# Side-chain swaps in a minibinder against a bacterial phosphoesterase

Target, a bacterial phosphoesterase: MSDASLVIGLISDTHGQVRADVHRALGGVAFILHAGDVCGDEVLMELDLIAPTIAVRGNCDDPDHPRLVRAIERVERGVRIHVSHGHELGVPTVDRLLAAYDADVIVYGHTHRPLFARAGARLVVNPGAAGPRRFDIVPSVARLTIGAGGAVDVELVELSA

Starting minibinder: QLSEDEKEIIYYVADEIYDLYEPQLESEEEKERLNRAMNRVLNTVLRMSTSPEAVEAFIEGIREVLESMGLDPDDPRLWALFELFIRELQ

Modelled complex:
Amino acid sequence: MSDASLVIGLISDTHGQVRADVHRALGGVAFILHAGDVCGDEVLMELDLIAPTIAVRGNCDDPDHPRLVRAIERVERGVRIHVSHGHELGVPTVDRLLAAYDADVIVYGHTHRPLFARAGARLVVNPGAAGPRRFDIVPSVARLTIGAGGAVDVELVELSA
Amino acid sequence: QLSEDEKEIIYYVADEIYDLYEPQLESEEEKERLNRAMNRVLNTVLRMSTSPEAVEAFIEGIREVLESMGLDPDDPRLWALFELFIRELQ
């Protein structure tokens, strides 16, 4: 799989649990971006077995945890990527996320609800929650693909129970 | 019809309410019962065409769920979440 495309794993709100299906769903990604509420070192260790993992701090995370940062800012193939949990904005609506962050792809968590919203060339992504099921929302992750020309695509991958 | 932002607000507040009450339940069965009952309220609310209608239905529905489970519907922290909800959907 390595062709010209870069594939990045997006995961959030694991709350201390890595479902076995995450290994399949994020198999082959170049690295993983975790949008917060990791809730335990064992989650990071498990995700590291899949791919190098970078994680932001969510509201359930230890504020002094040495591996968790407030936000991730990256540029991949000319595409600017921002990751934060979203709780820093109060209610993390799409409009607030777009207003707060000047990036081409904005990844967030917190609401446990998968969401893909486009605003022109900009994309707002919540990969959903990968941990315990909340309401009738199926747990999920996402795969972010950046083509050689910077074309961005996102795929939701639902996790089995 | 509710916008995506309005739906995000509804899910956000519902999730915060679940987290407020879930630790007060002793069994996984009770936690799942709360989850299902709140989900029924959400399904009703998300079909509504206006924000005031959605706010009223959400608050009434959540209070009824909590009462049916013997949970305190007058917790000041719940009231704070309802105030946030009202403010955000205006």

All structures and binding effects were predicted computationally, not measured.

## Mutant 1: D to N at position 5

With this swap, predicted affinity stayed about level with the parent sequence. In helix 1, binder D5 had touched target T93 and hydrogen-bonded to the V94 backbone, but sat near the like-charged D95. Asparagine exchanged all this for a hydrogen bond to D95, apparently an even trade.

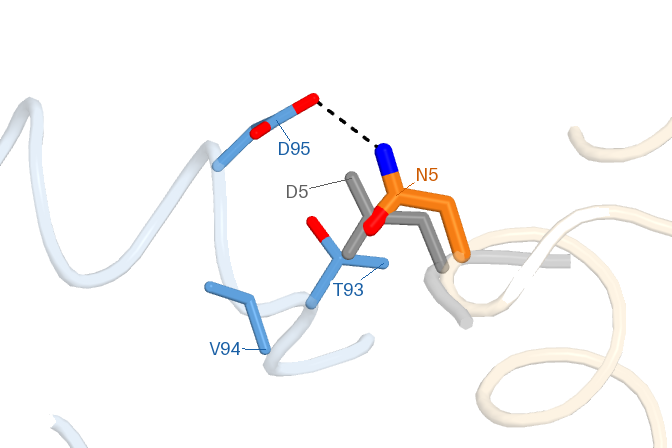
D to N at position 5 near target T93, V94 and D95, with the old side chain gray, the new one orange and target residues blue. These views use one predicted model apiece and draw its polar contacts as dashes; some don't hold up in repeat predictions, and the text doesn't count them.

## Mutant 2: D to E at position 15

This helix 1 swap produced roughly equivalent modelled binding. The longer acid kept the salt bridge to target R134 and packed against T111, H112, R134 and F135, without evident benefit. The parent sequence stood.

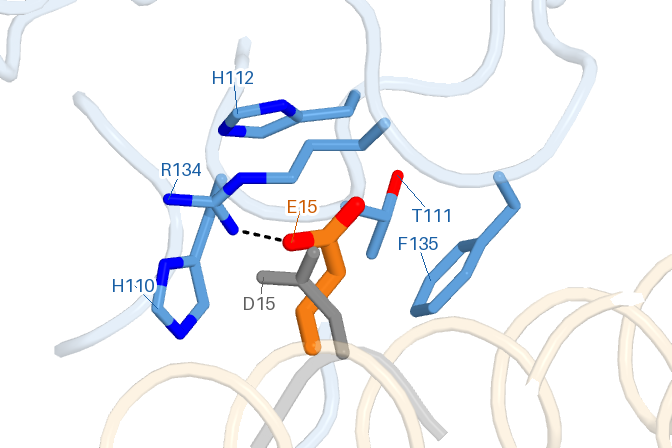
D to E at position 15 near target T111, H112, R134 and F135.

## Mutant 3: N to W at position 35

With tryptophan here in helix 2, predicted binding got much worse. Both side chains lay against target F135, but only asparagine hydrogen-bonded to its backbone. Binder Y18 also lost contact with F135, so the bulky ring may have disturbed the surrounding fit.

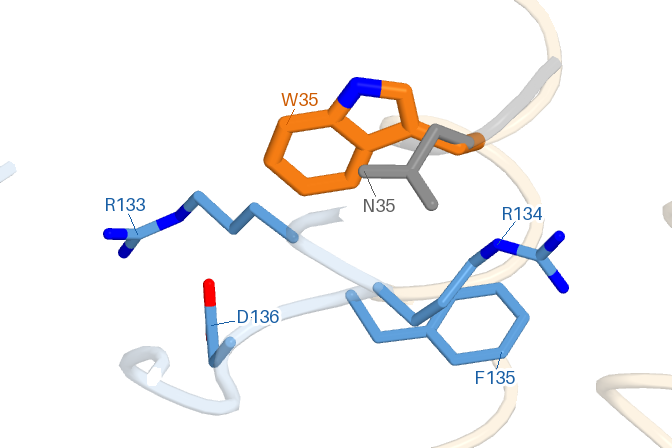
N to W at position 35 near target R133 through D136.

## Mutant 4: M to V at position 38, L to F at position 84

This pair brought a predicted affinity loss. Binder V38 still touched target F135, and F84 in helix 4 leaned on target V91, which leucine had only grazed. However, binder Y12 lost target P92 and binder E88 lost V91. Either swap could have been responsible.

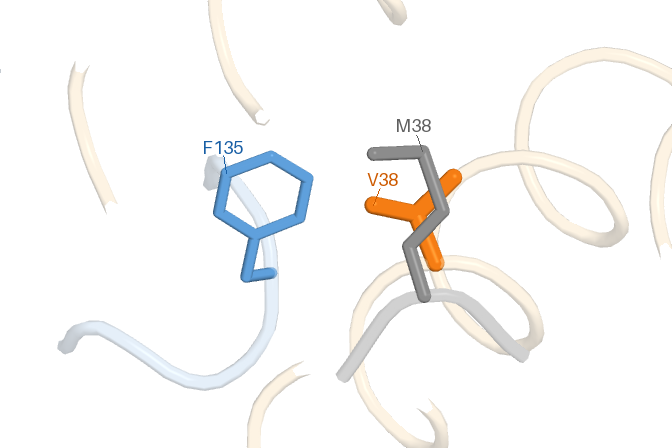
M to V at position 38 beside target F135.

## Mutant 5: D to S at position 5

The serine variant was predicted to bind about as well as the parent sequence. It gave up the hydrogen bond to target V94 and scarcely reached T93, suggesting that those contacts were minor or had been offset by repulsion from D95.

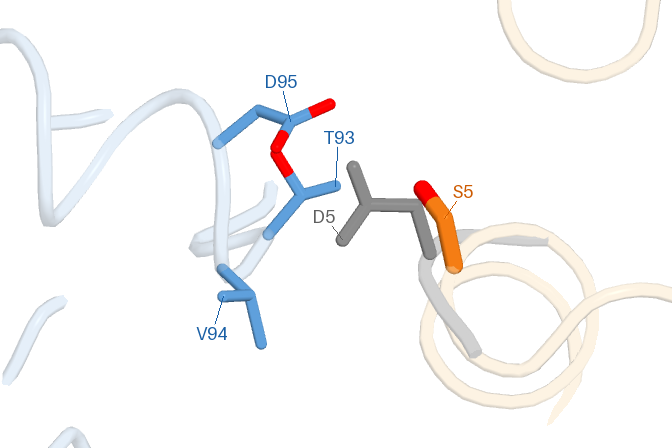
D to S at position 5 near target T93, V94 and D95.

## Mutant 6: D to L at position 5

Computed affinity was essentially retained with leucine. It rested on target T93, and binder L84 gained contact with target V91. Meanwhile, binder E4 lost its salt bridge to target R113, and binder E8 its hydrogen bonds to target Y108 and T111. The swap was not kept.

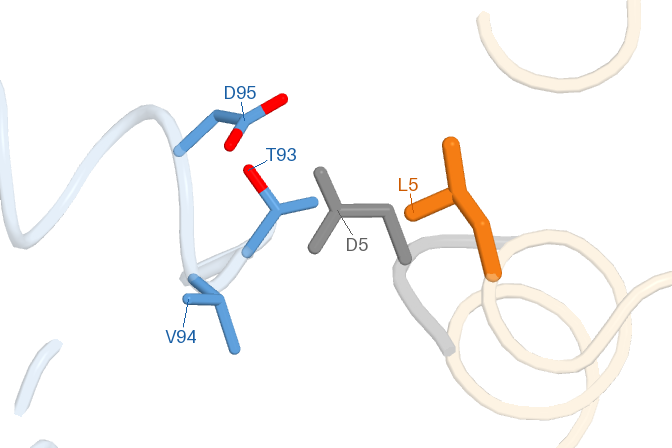
D to L at position 5 near target T93, V94 and D95.

## Mutant 7: Y to R at position 18, M to N at position 38

Together, these swaps produced far looser predicted binding, and the binder could not be placed reliably. Binder Y18 and M38 had flanked target F135, with Y18 also against target R134. Polar replacements probably covered the phenyl ring poorly, and arginine may have repelled R134.

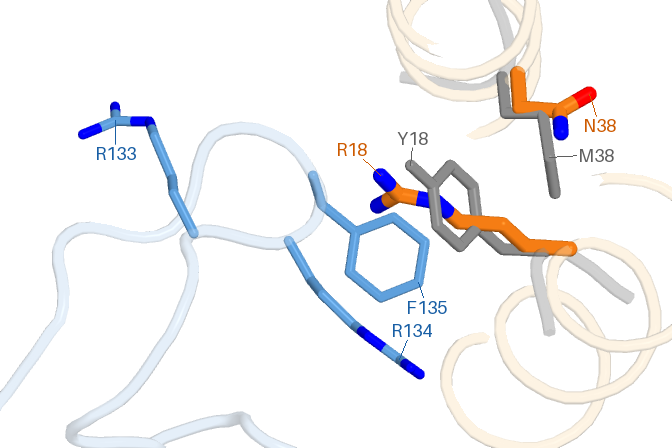
Y to R at position 18 and M to N at position 38 near target R133, R134 and F135.

## Mutant 8: N to R at position 39

When it came to this helix 2 swap, modelled binding got worse. Arginine still touched target F135 and D136, but lost asparagine's hydrogen bonds to the D136 side chain and backbone. Despite the opposite charges, no salt bridge replaced them.

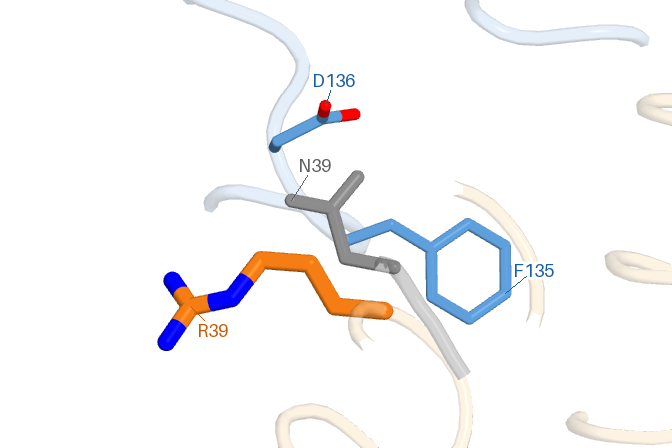
N to R at position 39 near target F135 and D136.

## Mutant 9: D to E at position 5, D to E at position 15

Lengthening both acids made little difference to predicted affinity. Binder E5 remained near the negative target D95, while binder E15 again packed more broadly around target R134. Binder I9 lost touch with target V91 and T93. The starting design remained the parent sequence.

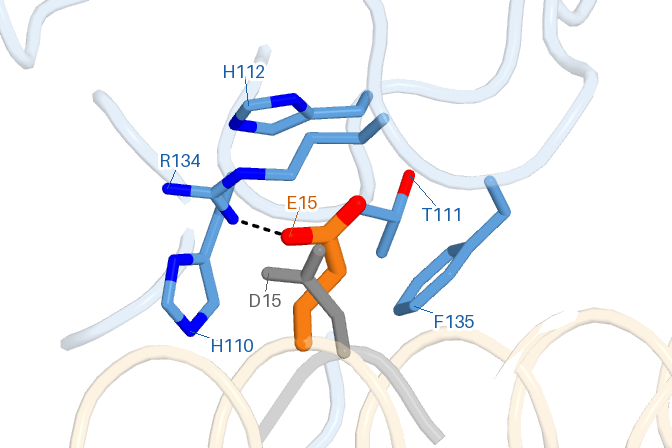
D to E at position 15 near target T111, H112, R134 and F135.

## Mutant 10: E to F at position 8, D to N at position 15

This variant was a stronger predicted binder and became the parent sequence. In helix 1, binder F8 packed against target V91 and T111, giving up glutamate's hydrogen bonds to Y108 and T111 and its salt bridge to R113. Binder N15 replaced the salt bridge to target R134 with a hydrogen bond, bonded to the H110 backbone and touched H112.

Elsewhere, binder Y12 gained a hydrogen bond to the target G90 backbone, binder L84 reached target V91, and binder D5 lost its contacts. Burying the valine and pairing backbone groups could both have helped, but this mutant did not separate the swaps.

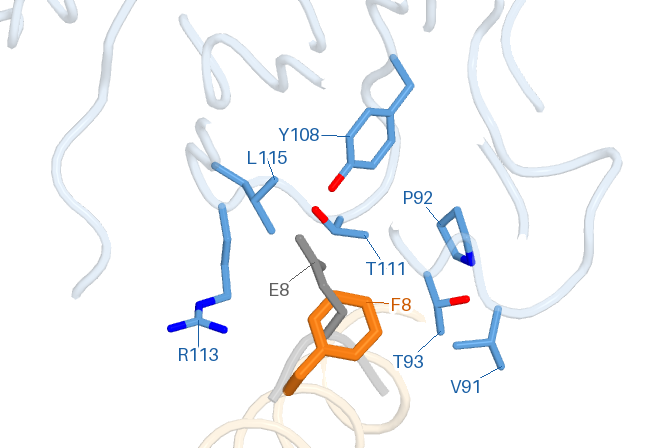
E to F at position 8 near target V91, Y108, T111 and R113.

## Mutant 11: M to F at position 38

Predicted affinity held near that of the new parent sequence, which kept methionine. Phenylalanine met target F135 just as methionine had, suggesting that either large hydrophobic side chain could serve.

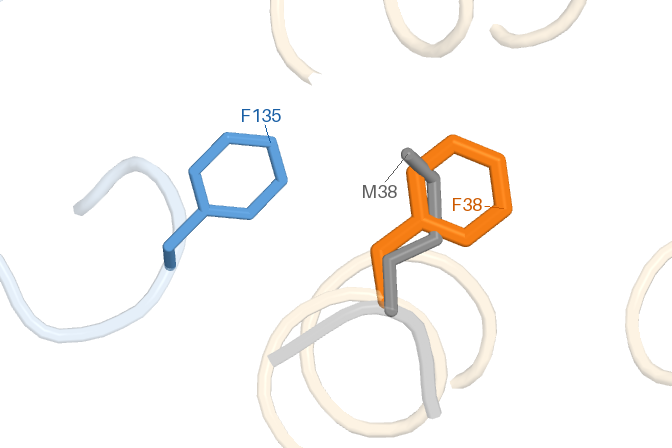
M to F at position 38 beside target F135.

## Mutant 12: N to G at position 39

Removing this side chain produced about equivalent computed binding and was not carried forward. Glycine hardly reached target F135, while binder N35 gained contact with target R134. In this parent sequence, binder N39 touched target F135 and D136 without hydrogen bonds, so there may have been little to lose.

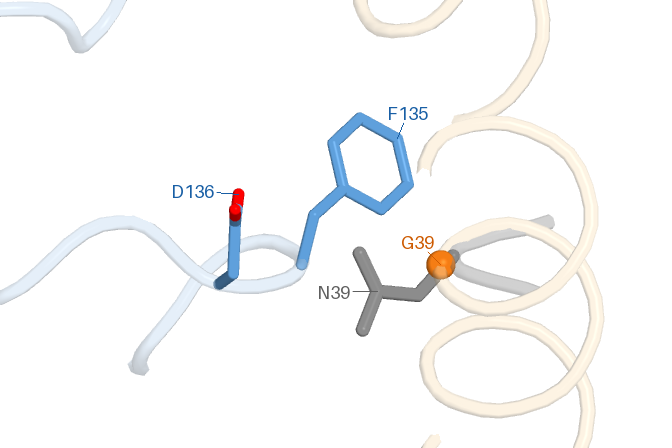
N to G at position 39 near target F135 and D136.

## Mutant 13: A to K at position 14, E to I at position 16

With these helix 1 swaps, predicted binding got far worse, and no dependable bound arrangement emerged. Binder A14 had nestled against target F135, and binder E16 had hydrogen-bonded to target H110. Lysine may have crowded the ring, and isoleucine's side chain could not make that bond; neither was tested alone.

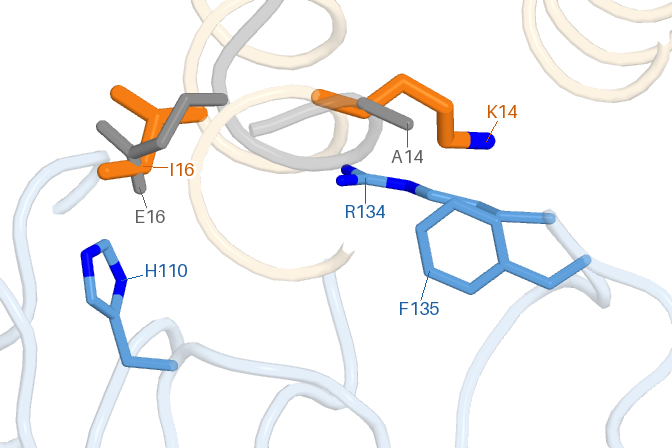
A to K at position 14 and E to I at position 16 near target H110, R134 and F135.

## Mutant 14: N to Y at position 43

This helix 2 swap brought a predicted affinity gain and joined the parent sequence. Asparagine had only brushed target D136, and tyrosine made no lasting target contact, so its own contacts did not explain the gain. The effect may have been indirect: binder Y11 gained packing and a hydrogen bond with D136, and binder N39 regained its bond to that residue's backbone.

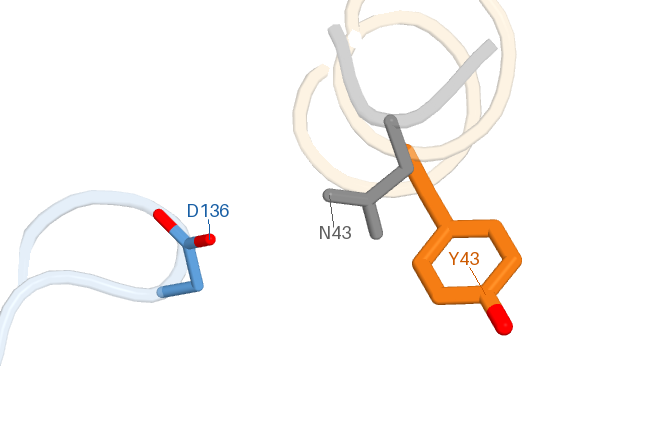
N to Y at position 43 near target D136.

## Mutant 15: N to D at position 15

Set against the parent sequence, this reversion was a weaker predicted binder. Aspartate restored the salt bridge to target R134 but lost the H110 backbone bond, and binder Y11 stopped packing against target D136. This isolated a benefit of asparagine, plausibly because an amide can donate a hydrogen bond to a backbone carbonyl and a carboxylate cannot.

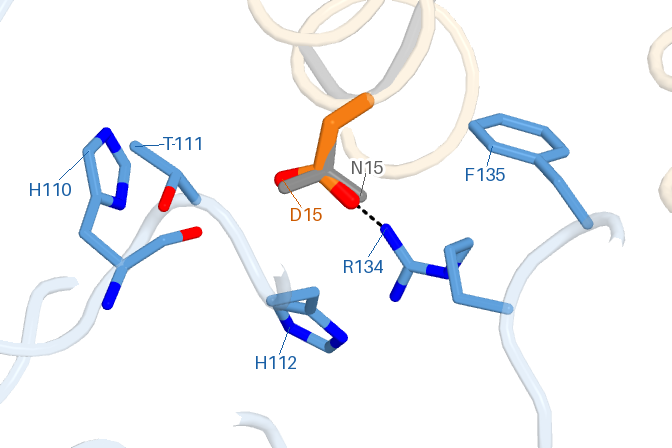
N to D at position 15 near target H110, H112 and R134.

## Mutant 16: N to H at position 15, D to E at position 19

Predicted affinity diminished with this pair. The binder's new histidine preserved the hydrogen bonds to target R134 and the H110 backbone. Binder E19 kept the salt bridge to target R134 and bonded to N59, but approached the negative D37. That repulsion or histidine's bulk may have outweighed the gains, which included a restored salt bridge from binder E88 to target R96.

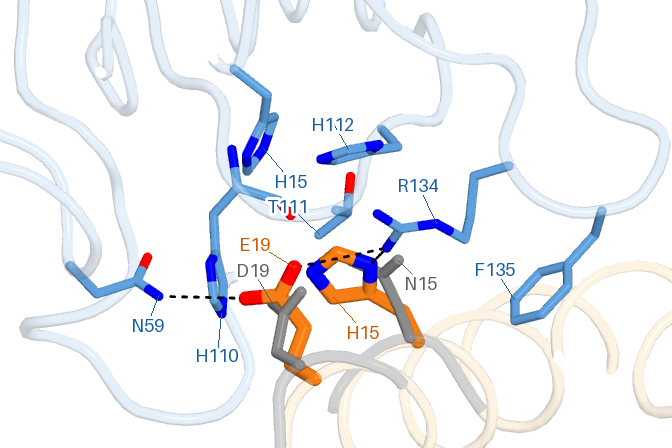
N to H at position 15 and D to E at position 19 near target N59, H110, H112 and R134.

## The final design and what the target favored

Mutant 14 was the best design, predicted to bind far better than the start. It carried E to F at position 8, D to N at position 15 and N to Y at position 43.

Final sequence: QLSEDEKFIIYYVANEIYDLYEPQLESEEEKERLNRAMNRVLYTVLRMSTSPEAVEAFIEGIREVLESMGLDPDDPRLWALFELFIRELQ

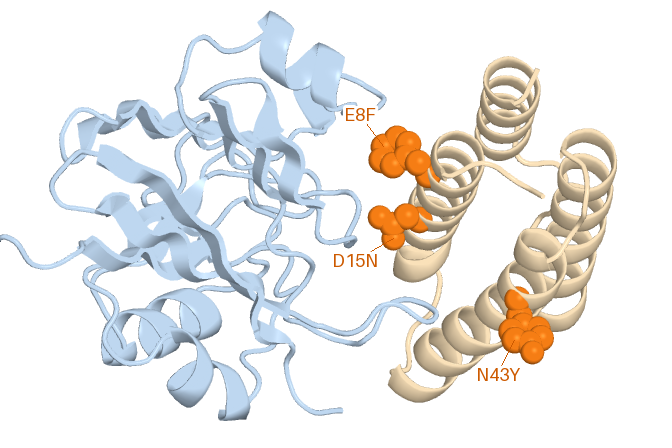
The final complex, with the target pale blue, the binder pale orange and side chains that differ from the start as orange spheres.

The predictions favored a largely hydrophobic cradle for target F135, built from the binder's small A14, aromatic Y18, L42, and methionine or phenylalanine at position 38. A second nonpolar patch, binder F8, Y12 and L84, covered target V91, although the position 8 swap was never tested alone.

Around these patches, the models favored amides bonded to the target's loop backbones: binder N15 to H110, N35 to R133 and F135, and N39 to D136. Binder Y11, E16 and D19 added polar links to target D136, H110 and R134, respectively. Tyrosine was preferred at binder position 43, while position 5 tolerated every replacement tried.

The predictions argued against tryptophan at binder position 35, arginine at 39 and a return to aspartate at 15. The paired swaps at 38 and 84, and at 15 and 19, also fared worse, and both pairs that put charged or polar residues into the F135 cradle brought large predicted losses.